The target was the putative regulatory protein CYB_0055.

Target sequence: MDTRLINIGFGNIVAAGRVVAIVSPESAPIKRIISDARERGQLIDATYGRRTRAVIITDSGHVILSAIQPETVANRFLTAKPGLSEETE

Starting antibody Fv, with heavy chain (HC) and light chain (LC) each numbered sequentially: VH: EVQLVQSGAEVKKPGASVKVSCKASGYTFTKVAYHWVRQAPGQGLEWIGYIVPKLGYTTYRRKFQGRVTMTADTSTSTVYMELSSLRSEDTAVYYCARLEYIRETGTRKTYWGQGTLVTVSS VL: DVQVTQSPSSLSASVGDRVTITCRSSQSLLDGYYDYELSWYLHKPGKAPQLLIYEVSNRASGVPDRFSGSGSGTDFTLTISSLQPEDFATYYCQQESDKTSTFGQGTKVEIK

The predicted pose of the binder on its target:
């Protein structure tokens, strides 16, 4: 069981084991994924006044918008420890 | 049009606390983060932290950790910043601000309160 | 903490001059854990700060095209191509992420 918890910006926490993909919002297929998720009520906008940089697709079909680049989110996955662990600045 | 209206000037003694309010107008109160920034006399801008009203999520600059508390009241569309254990170095104009991404133009815009002077003196 | 240093601390220039201000950070924007952005602000006495440039080079809404930003890594530049009387102000760079933010110490631009 993957127990890592990832801060994807502004205090929004996802379970690492439930994330399927982390992608850029730029392509037409991804924009369709976003609009489809919005229509079915499964879009979570976690950008809080910033431009969407990453689209996080979960195994439940929820789609999460983050203002953090996909590479940065991925690096948080690669460096995360069990539970919620955040670097000090 | 978004407006941020802050509470009035405060005069405090060292060791006291101050709580500054920032009332937002508009339908997007909970969708954005609200930042607090201060400027002491003769000094530059200093970021204090932000709050996300919808989640109650806060983050603070390390030097303020333990002395600052930010809260939000969604029923009044107001954010607050409380700074405790005041010292003379805390004398400053305190600003609240929010950032907004404007989808129509693909640009960012900021909204700032008018500033609140907090004076700490004996 | 990220340290952000501006250069120069102040400068004097005439209307119409090209003005360049630099910002150097102790932390690259390419830090793989923090998604850093670099912004520039204008601040006049008695007024709230005004965002000029965000994400290194993008002008904020309503900002004249005489303002431009550039740079990468740890070194960034704000350029005013033709200084106007209303540009007399103090300029700040800011490096920020979803977790932290730091302003530079400021650069005061004085009109000769």
């Amino acid at each position: 069981m993957d127990t890592r918890l990832i801060n994807i910006g502004f205090g929004n926490i996802v379970a690492a084991g439930r994330v399927v993909a982390i992608v850029s919002p730029e392509s037409a297929p991804i924009k369709r994924i976003i609009s489809d998720a919005r229509e079915r009520g499964q879009l979570i906008d976690a950008t809080y006044g910033r431009r969407t940089r990453a689209v996080i697709i979960t195994d439940s079909g929820h789609v999460i918008l983050s203002a953090i680049q996909p590479e940065t989110v991925a690096n948080r996955f690669l460096t995360a420890k069990p539970g919620l662990s955040e670097e000090t600045e | 049009e978004v407006q941020l209206v802050q509470s009035g000037a405060e005069v405090k003694k060292p060791g006291a606390s101050v709580k500054v309010s920032c009332k937002a107008s508009g339908y997007t109160f909970t969708k954005v983060a609200y930042h607090w920034v201060r400027q002491a006399p003769g000094q530059g801008l200093e970021w204090i932290g932000y709050i996300v009203p919808k989640l109650g999520y806060t983050t603070y600059r390390r030097k303020f950790q333990g002395r600052v508390t930010m809260t939000a009241d969604t029923s009044t569309s107001t954010v607050y910043m409380e700074l405790s254990s005041l010292r003379s170095e805390d004398t400053a104009v305190y600003y609240c601000a929010r950032l907004e991404y404007i989808r129509e133009t693909g640009t960012r815009k900021t909204y700032w309160g008018q500033g609140t002077l907090v004076t700490v003196s004996s | 903490d990220v340290q952000v240093t501006q250069s120069p601390s102040s400068l004097s220039a005439s209307v119409g001059d090209r003005v360049t201000i630099t910002c150097r950070s102790s932390q690259s924007l390419l830090d793989g854990y923090y998604d850093y952005e670099l912004s520039w602000y204008l601040h006049k006495p008695g007024k709230a700060p005004q965002l000029l440039i965000y994400e290194v080079s993008n002008r904020a809404s309503g900002v004249p095209d005489r303002f431009s930003g550039s740079g990468s890594g740890t070194d960034f530049t704000l350029t005013i191509s033709s200084l106007q009387p209303e540009d007399f102000a103090t300029y700040y760079c800011q490096q920020e992420s979803d977790k932290t933010s730091t302003f530079g110490q400021g650069t005061k631009v004085e009109i000769k």

All structures and effects of sequence changes were computationally predicted, not measured.

## Trial 1: HC Y101N

HC Tyr101, in CDR-H3, lay against target Arg50 and Arg51 and shared a backbone hydrogen bond with target Gly49. When Y101N was introduced, binding was predicted to weaken. The variant could not be placed reliably on the target, leaving its contacts unknown. The aromatic ring probably gave the arginines a broad surface that asparagine could not supply.

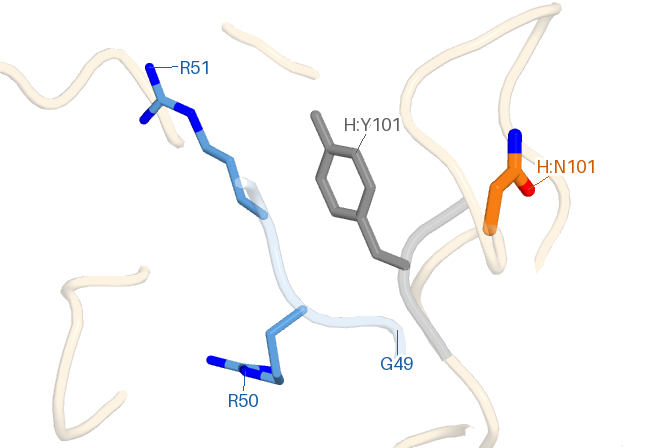
HC Y101N beside target Gly49, Arg50 and Arg51, with the old side chain gray, the new one orange and target residues blue. The close-ups each come from a single predicted structure, whose polar contacts are dashed; the text goes by what most predictions agree on, which may be fewer bonds.

## Trial 2: LC D35W

LC Asp35, in CDR-L1, formed a salt bridge with target Arg53, hydrogen-bonded to Gln69 and touched Ile68 and Thr72. In predicted binding, the D35W variant was impaired. No dependable arrangement of the complex emerged, but a bulky, uncharged ring presumably suited this polar site poorly.

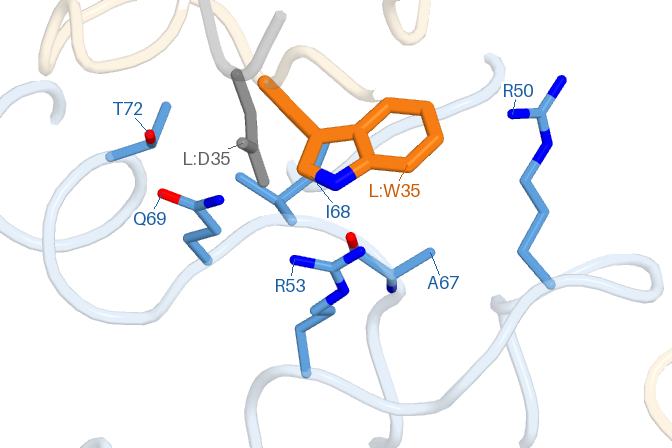
LC D35W with target Arg53, Ile68, Gln69 and Thr72.

## Trial 3: LC Y33W

LC Tyr33, in CDR-L1, rested on target Arg76 and Glu87, and its backbone hydrogen-bonded to that arginine. When the binder took on Y33W, its modelled engagement was preserved, and the parent was kept. Tryptophan maintained the contacts with target Arg76 and traded Glu87 for Thr88, suggesting that either aromatic ring could cover this surface.

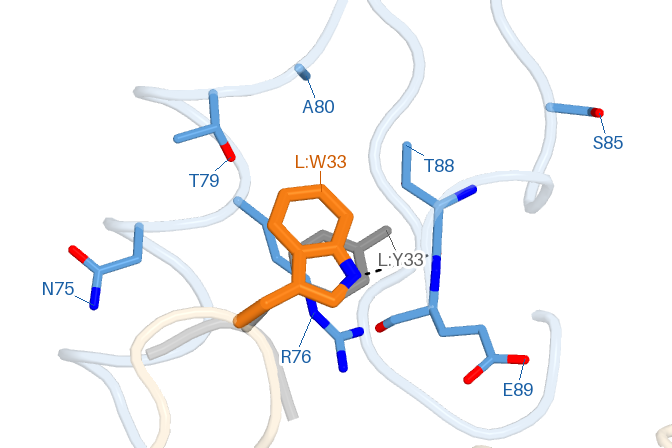
LC Y33W near target Arg76 and Thr88.

## Trial 4: LC D98E

LC Asp98, in CDR-L3, touched target Gly9 and Ile68 and formed a salt bridge with Arg76. With D98E present, the binder's predicted hold tightened, and this variant became the parent.

Glutamate kept the same partners, so the local contacts did not explain the gain. Elsewhere, HC Val32 met target Tyr48 and LC Tyr33 reached target Ser85 and Glu86, while LC Gly32 lost a hydrogen bond to target Asn75. The longer acid may have let the loops settle differently without sacrificing the salt bridge.

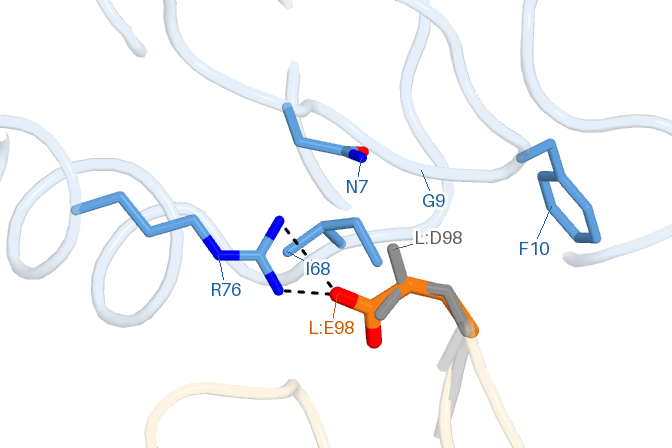
LC D98E with target Gly9, Phe10, Ile68 and Arg76.

## Trial 5: LC K99Y

In the new parent, LC Lys99 of CDR-L3 only grazed target Glu86 and Glu89. With K99Y, computed affinity diminished. Tyrosine hydrogen-bonded to target Asn7, and polar contacts appeared elsewhere, including a salt bridge from HC Arg103 to target Asp45. However, LC Tyr33 lost contacts with target Ser85, Glu86 and Glu87. The positive charge may have helped keep this acidic stretch near the light chain.

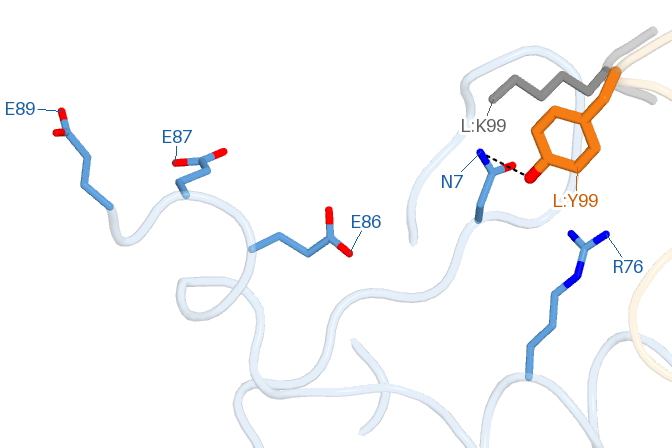
LC K99Y with target Asn7, Glu86, Glu87 and Glu89.

## Trial 6: HC R103D

HC Arg103, in CDR-H3, sat near the like charge of target Arg38. The modelled complex suggested that R103D loosened binding relative to the parent. Aspartate found no stable partner. Although HC Glu100 now touched target Arg50, HC Tyr101 lost its packing there and its backbone bond to target Gly49. Disturbance of the loop apparently outweighed any relief of repulsion.

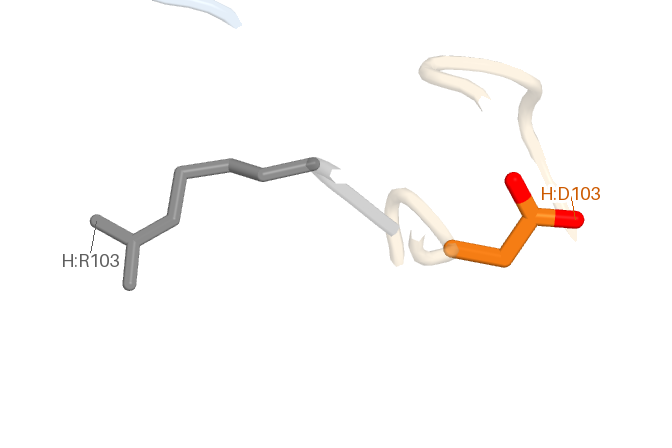
HC R103D, with the parent overlaid on the new pose and no target residue near enough to draw.

## Trial 7: HC K31N

HC Lys31, in CDR-H1, shared a backbone hydrogen bond with target Gly49. When K31N was introduced, predicted binding stayed about the same, and the change was not carried forward. Asparagine only brushed target Asp45, Tyr48 and Gly49, suggesting that neither the lysine side chain nor that bond was essential.

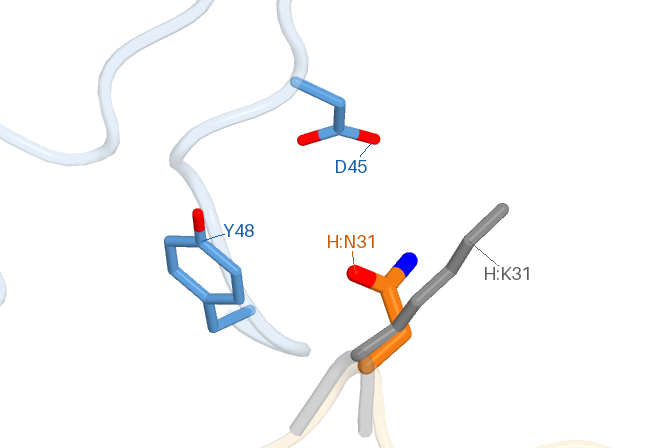
HC K31N near target Asp45 and Tyr48.

## Trial 8: HC Y57S

HC Tyr57, in CDR-H2, covered target Phe10 and Gly11. In computed binding, the Y57S variant was impaired. Serine made only glancing contact with target Phe10 and was probably too small to replace the ring's packing against this hydrophobic side chain.

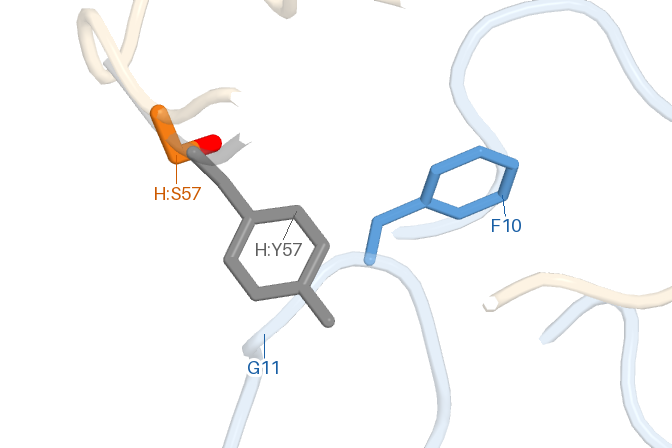
HC Y57S with target Phe10 and Gly11.

## Trial 9: LC D35E

In the current parent, LC Asp35 touched target Ile68 and hydrogen-bonded to Gln69 and Thr72. When the binder took on D35E, its engagement was predicted to be preserved, and the parent stood. Glutamate kept those hydrogen bonds and formed a salt bridge with target Arg53, as aspartate had in the starting design. The site seemed to accept an acid of either length.

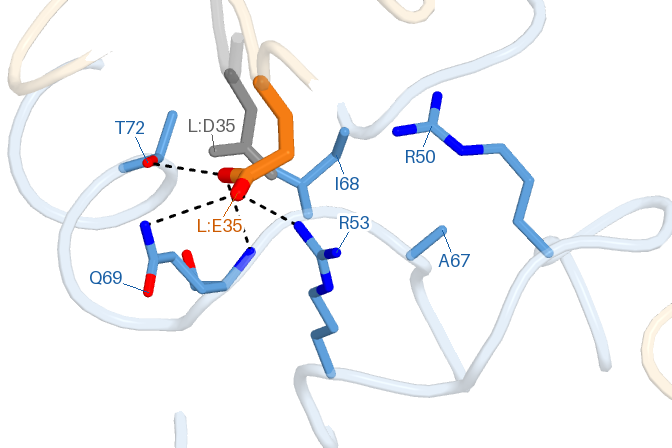
LC D35E with target Arg53, Ile68, Gln69 and Thr72.

## Trial 10: LC Y34D

LC Tyr34, in CDR-L1, hydrogen-bonded to the backbone of target Glu87. With Y34D present, the binder's modelled hold loosened. Aspartate gained a salt bridge to target Arg76, but LC Lys99 now lay near that same positive charge, and LC Tyr33 lost contacts with target Ser85 and Glu87. The added acid may have repelled the target's acidic tail.

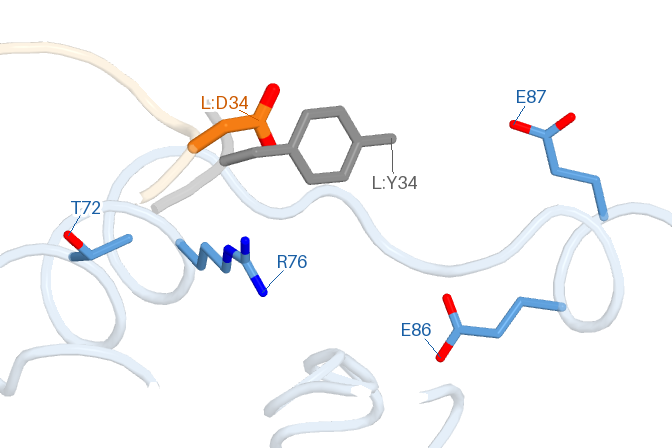
LC Y34D with target Arg76, Glu86 and Glu87.

## Trial 11: LC E96D

LC Glu96, in CDR-L3, formed a salt bridge with target Arg50. With E96D, predicted affinity was retained, and the parent remained in place. Aspartate made the same bridge, so charge probably mattered more here than reach.

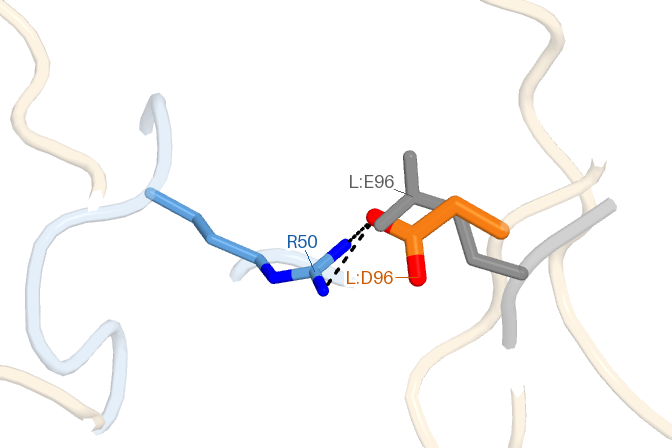
LC E96D beside target Arg50.

## Trial 12: LC Y33D

LC Tyr33 lay across target Arg76, Glu86 and Glu87, with hydrogen bonds to Arg76, Ser85 and Glu87. The modelled complex suggested that Y33D loosened binding. Aspartate scarcely reached target Thr72 and Arg76, and a new salt bridge from HC Arg103 to target Asp45 did not compensate. Given the tolerance for tryptophan, this position appeared to need aromatic surface more than a charge opposite to the arginine's.

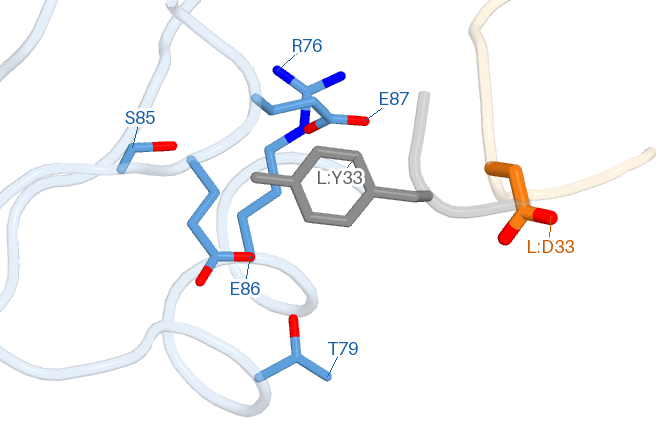
LC Y33D with target Arg76, Ser85, Glu86 and Glu87.

## Trial 13: HC L55N

HC Leu55, in CDR-H2, leaned on target Tyr48. When L55N was introduced, binding was predicted to improve, and the variant became the parent. Asparagine exchanged that packing for a hydrogen bond to the backbone of target Phe10. A small amide probably matched the exposed backbone of this loop better than leucine, whose side chain cannot form hydrogen bonds.

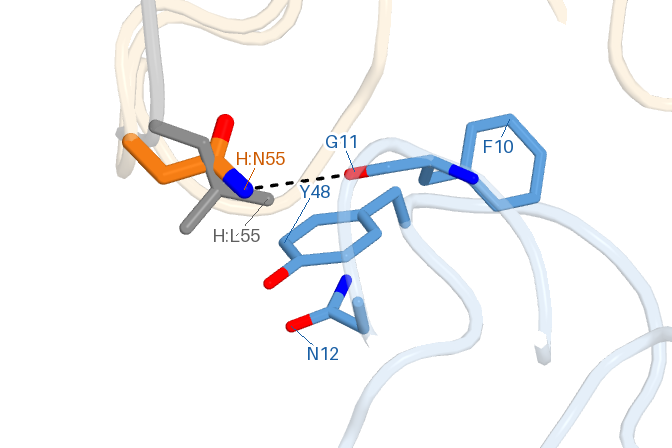
HC L55N with target Phe10, Gly11, Asn12 and Tyr48.

## Trial 14: HC V52Y

HC Val52, in CDR-H2, nestled against target Phe10 and Tyr48. In predicted binding, the V52Y variant was severely impaired. Tyrosine touched target Tyr48 but no longer Phe10. HC Ala33 lost its backbone bond to target Tyr48, HC Lys54 lost its packing there, and HC Val32 parted from target Gly49. The larger ring likely wedged apart a closely fitted region.

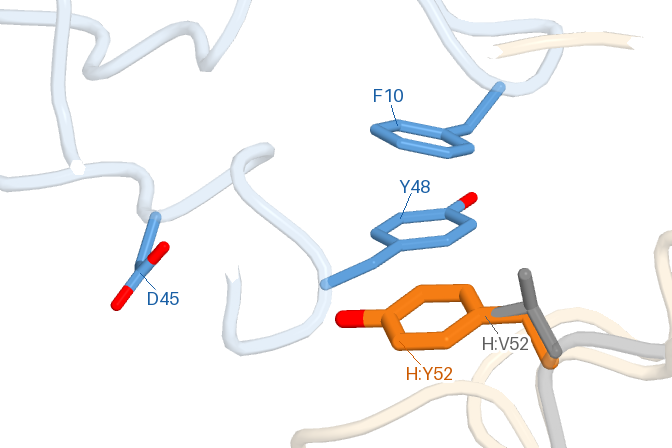
HC V52Y with target Phe10, Asp45 and Tyr48.

## Trial 15: HC V32F

HC Val32, in CDR-H1, contacted target Tyr48 and Gly49. When the binder took on V32F, its computed engagement was enhanced, and the change was carried forward. Phenylalanine lay against target Gly49, and HC Leu99 gained contact with target Arg50. HC Arg103 was no longer close to target Arg38, while HC Lys31 lost its backbone bond to target Gly49. A flat ring may have fitted well over the backbone that glycine leaves exposed.

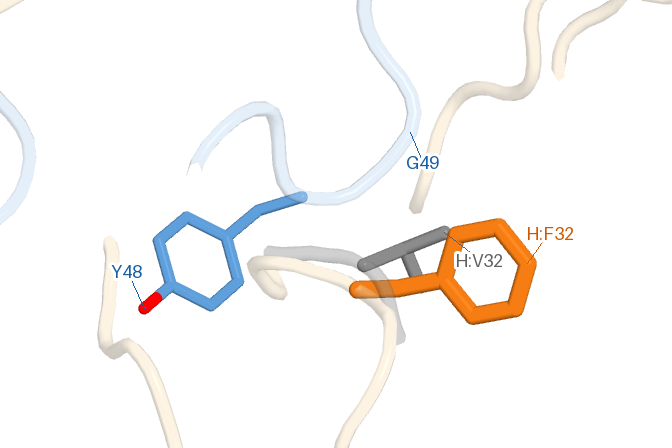
HC V32F with target Tyr48 and Gly49.

## Trial 16: HC F32E

HC Phe32 rested on target Gly49 in the new parent. With F32E present, the binder's predicted hold loosened greatly. Glutamate hydrogen-bonded to the backbone of that glycine, but HC Leu99 lost contact with target Arg50. Valine and phenylalanine had both offered nonpolar packing, and the hydrogen bond probably could not repay the cost of partly burying a charge.

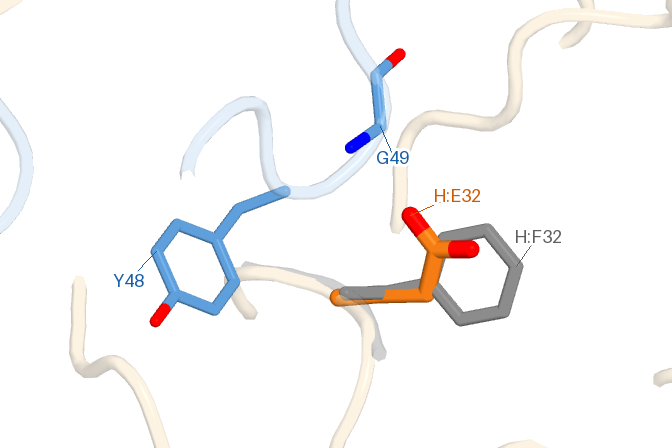
HC F32E with target Tyr48 and Gly49.

## Final design and target preferences

The best design carried LC D98E + HC L55N + HC V32F. It was predicted to bind far better than the starting design, and its interface was modelled with confidence.

Final sequence: VH: EVQLVQSGAEVKKPGASVKVSCKASGYTFTKFAYHWVRQAPGQGLEWIGYIVPKNGYTTYRRKFQGRVTMTADTSTSTVYMELSSLRSEDTAVYYCARLEYIRETGTRKTYWGQGTLVTVSS VL: DVQVTQSPSSLSASVGDRVTITCRSSQSLLDGYYDYELSWYLHKPGKAPQLLIYEVSNRASGVPDRFSGSGSGTDFTLTISSLQPEDFATYYCQQESEKTSTFGQGTKVEIK

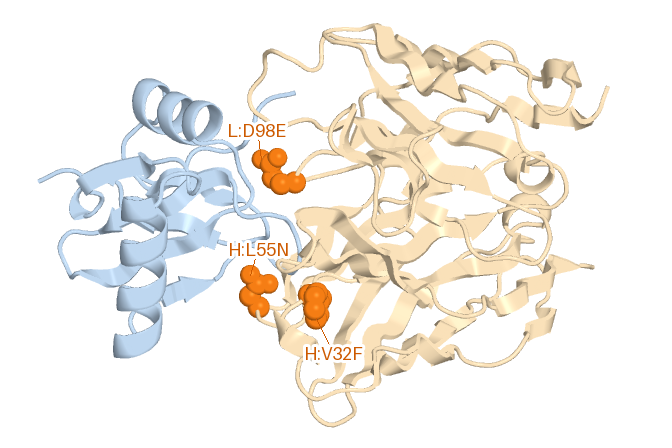
The final complex, with the target pale blue, the binder pale orange and the side chains changed by LC D98E + HC L55N + HC V32F as orange spheres.

Around target Phe10 and the loop from Tyr48 to Arg51, the predictions favored close packing and backbone hydrogen bonds. This meant aromatic rings at HC positions 32, 57 and 101, a compact valine at 52 and asparagine at 55.

Facing target Arg50, Arg53 and Arg76, they favored acids at LC positions 96, 35 and 98, respectively. Either acid served at 96 and 35, whereas glutamate was preferred at 98. Beside target Arg76 and the acidic tail, they favored an aromatic ring at LC position 33, together with LC Tyr34 and Lys99.

The predictions disfavored bulky rings at HC 52 and LC 35, small polar replacements for HC Tyr57 and Tyr101, and acids at HC 32, HC 103, LC 33 and LC 34. Despite the site's many arginines, added negative charge did not improve predicted binding, and a new polar contact was a poor trade when neighboring residues lost their packing.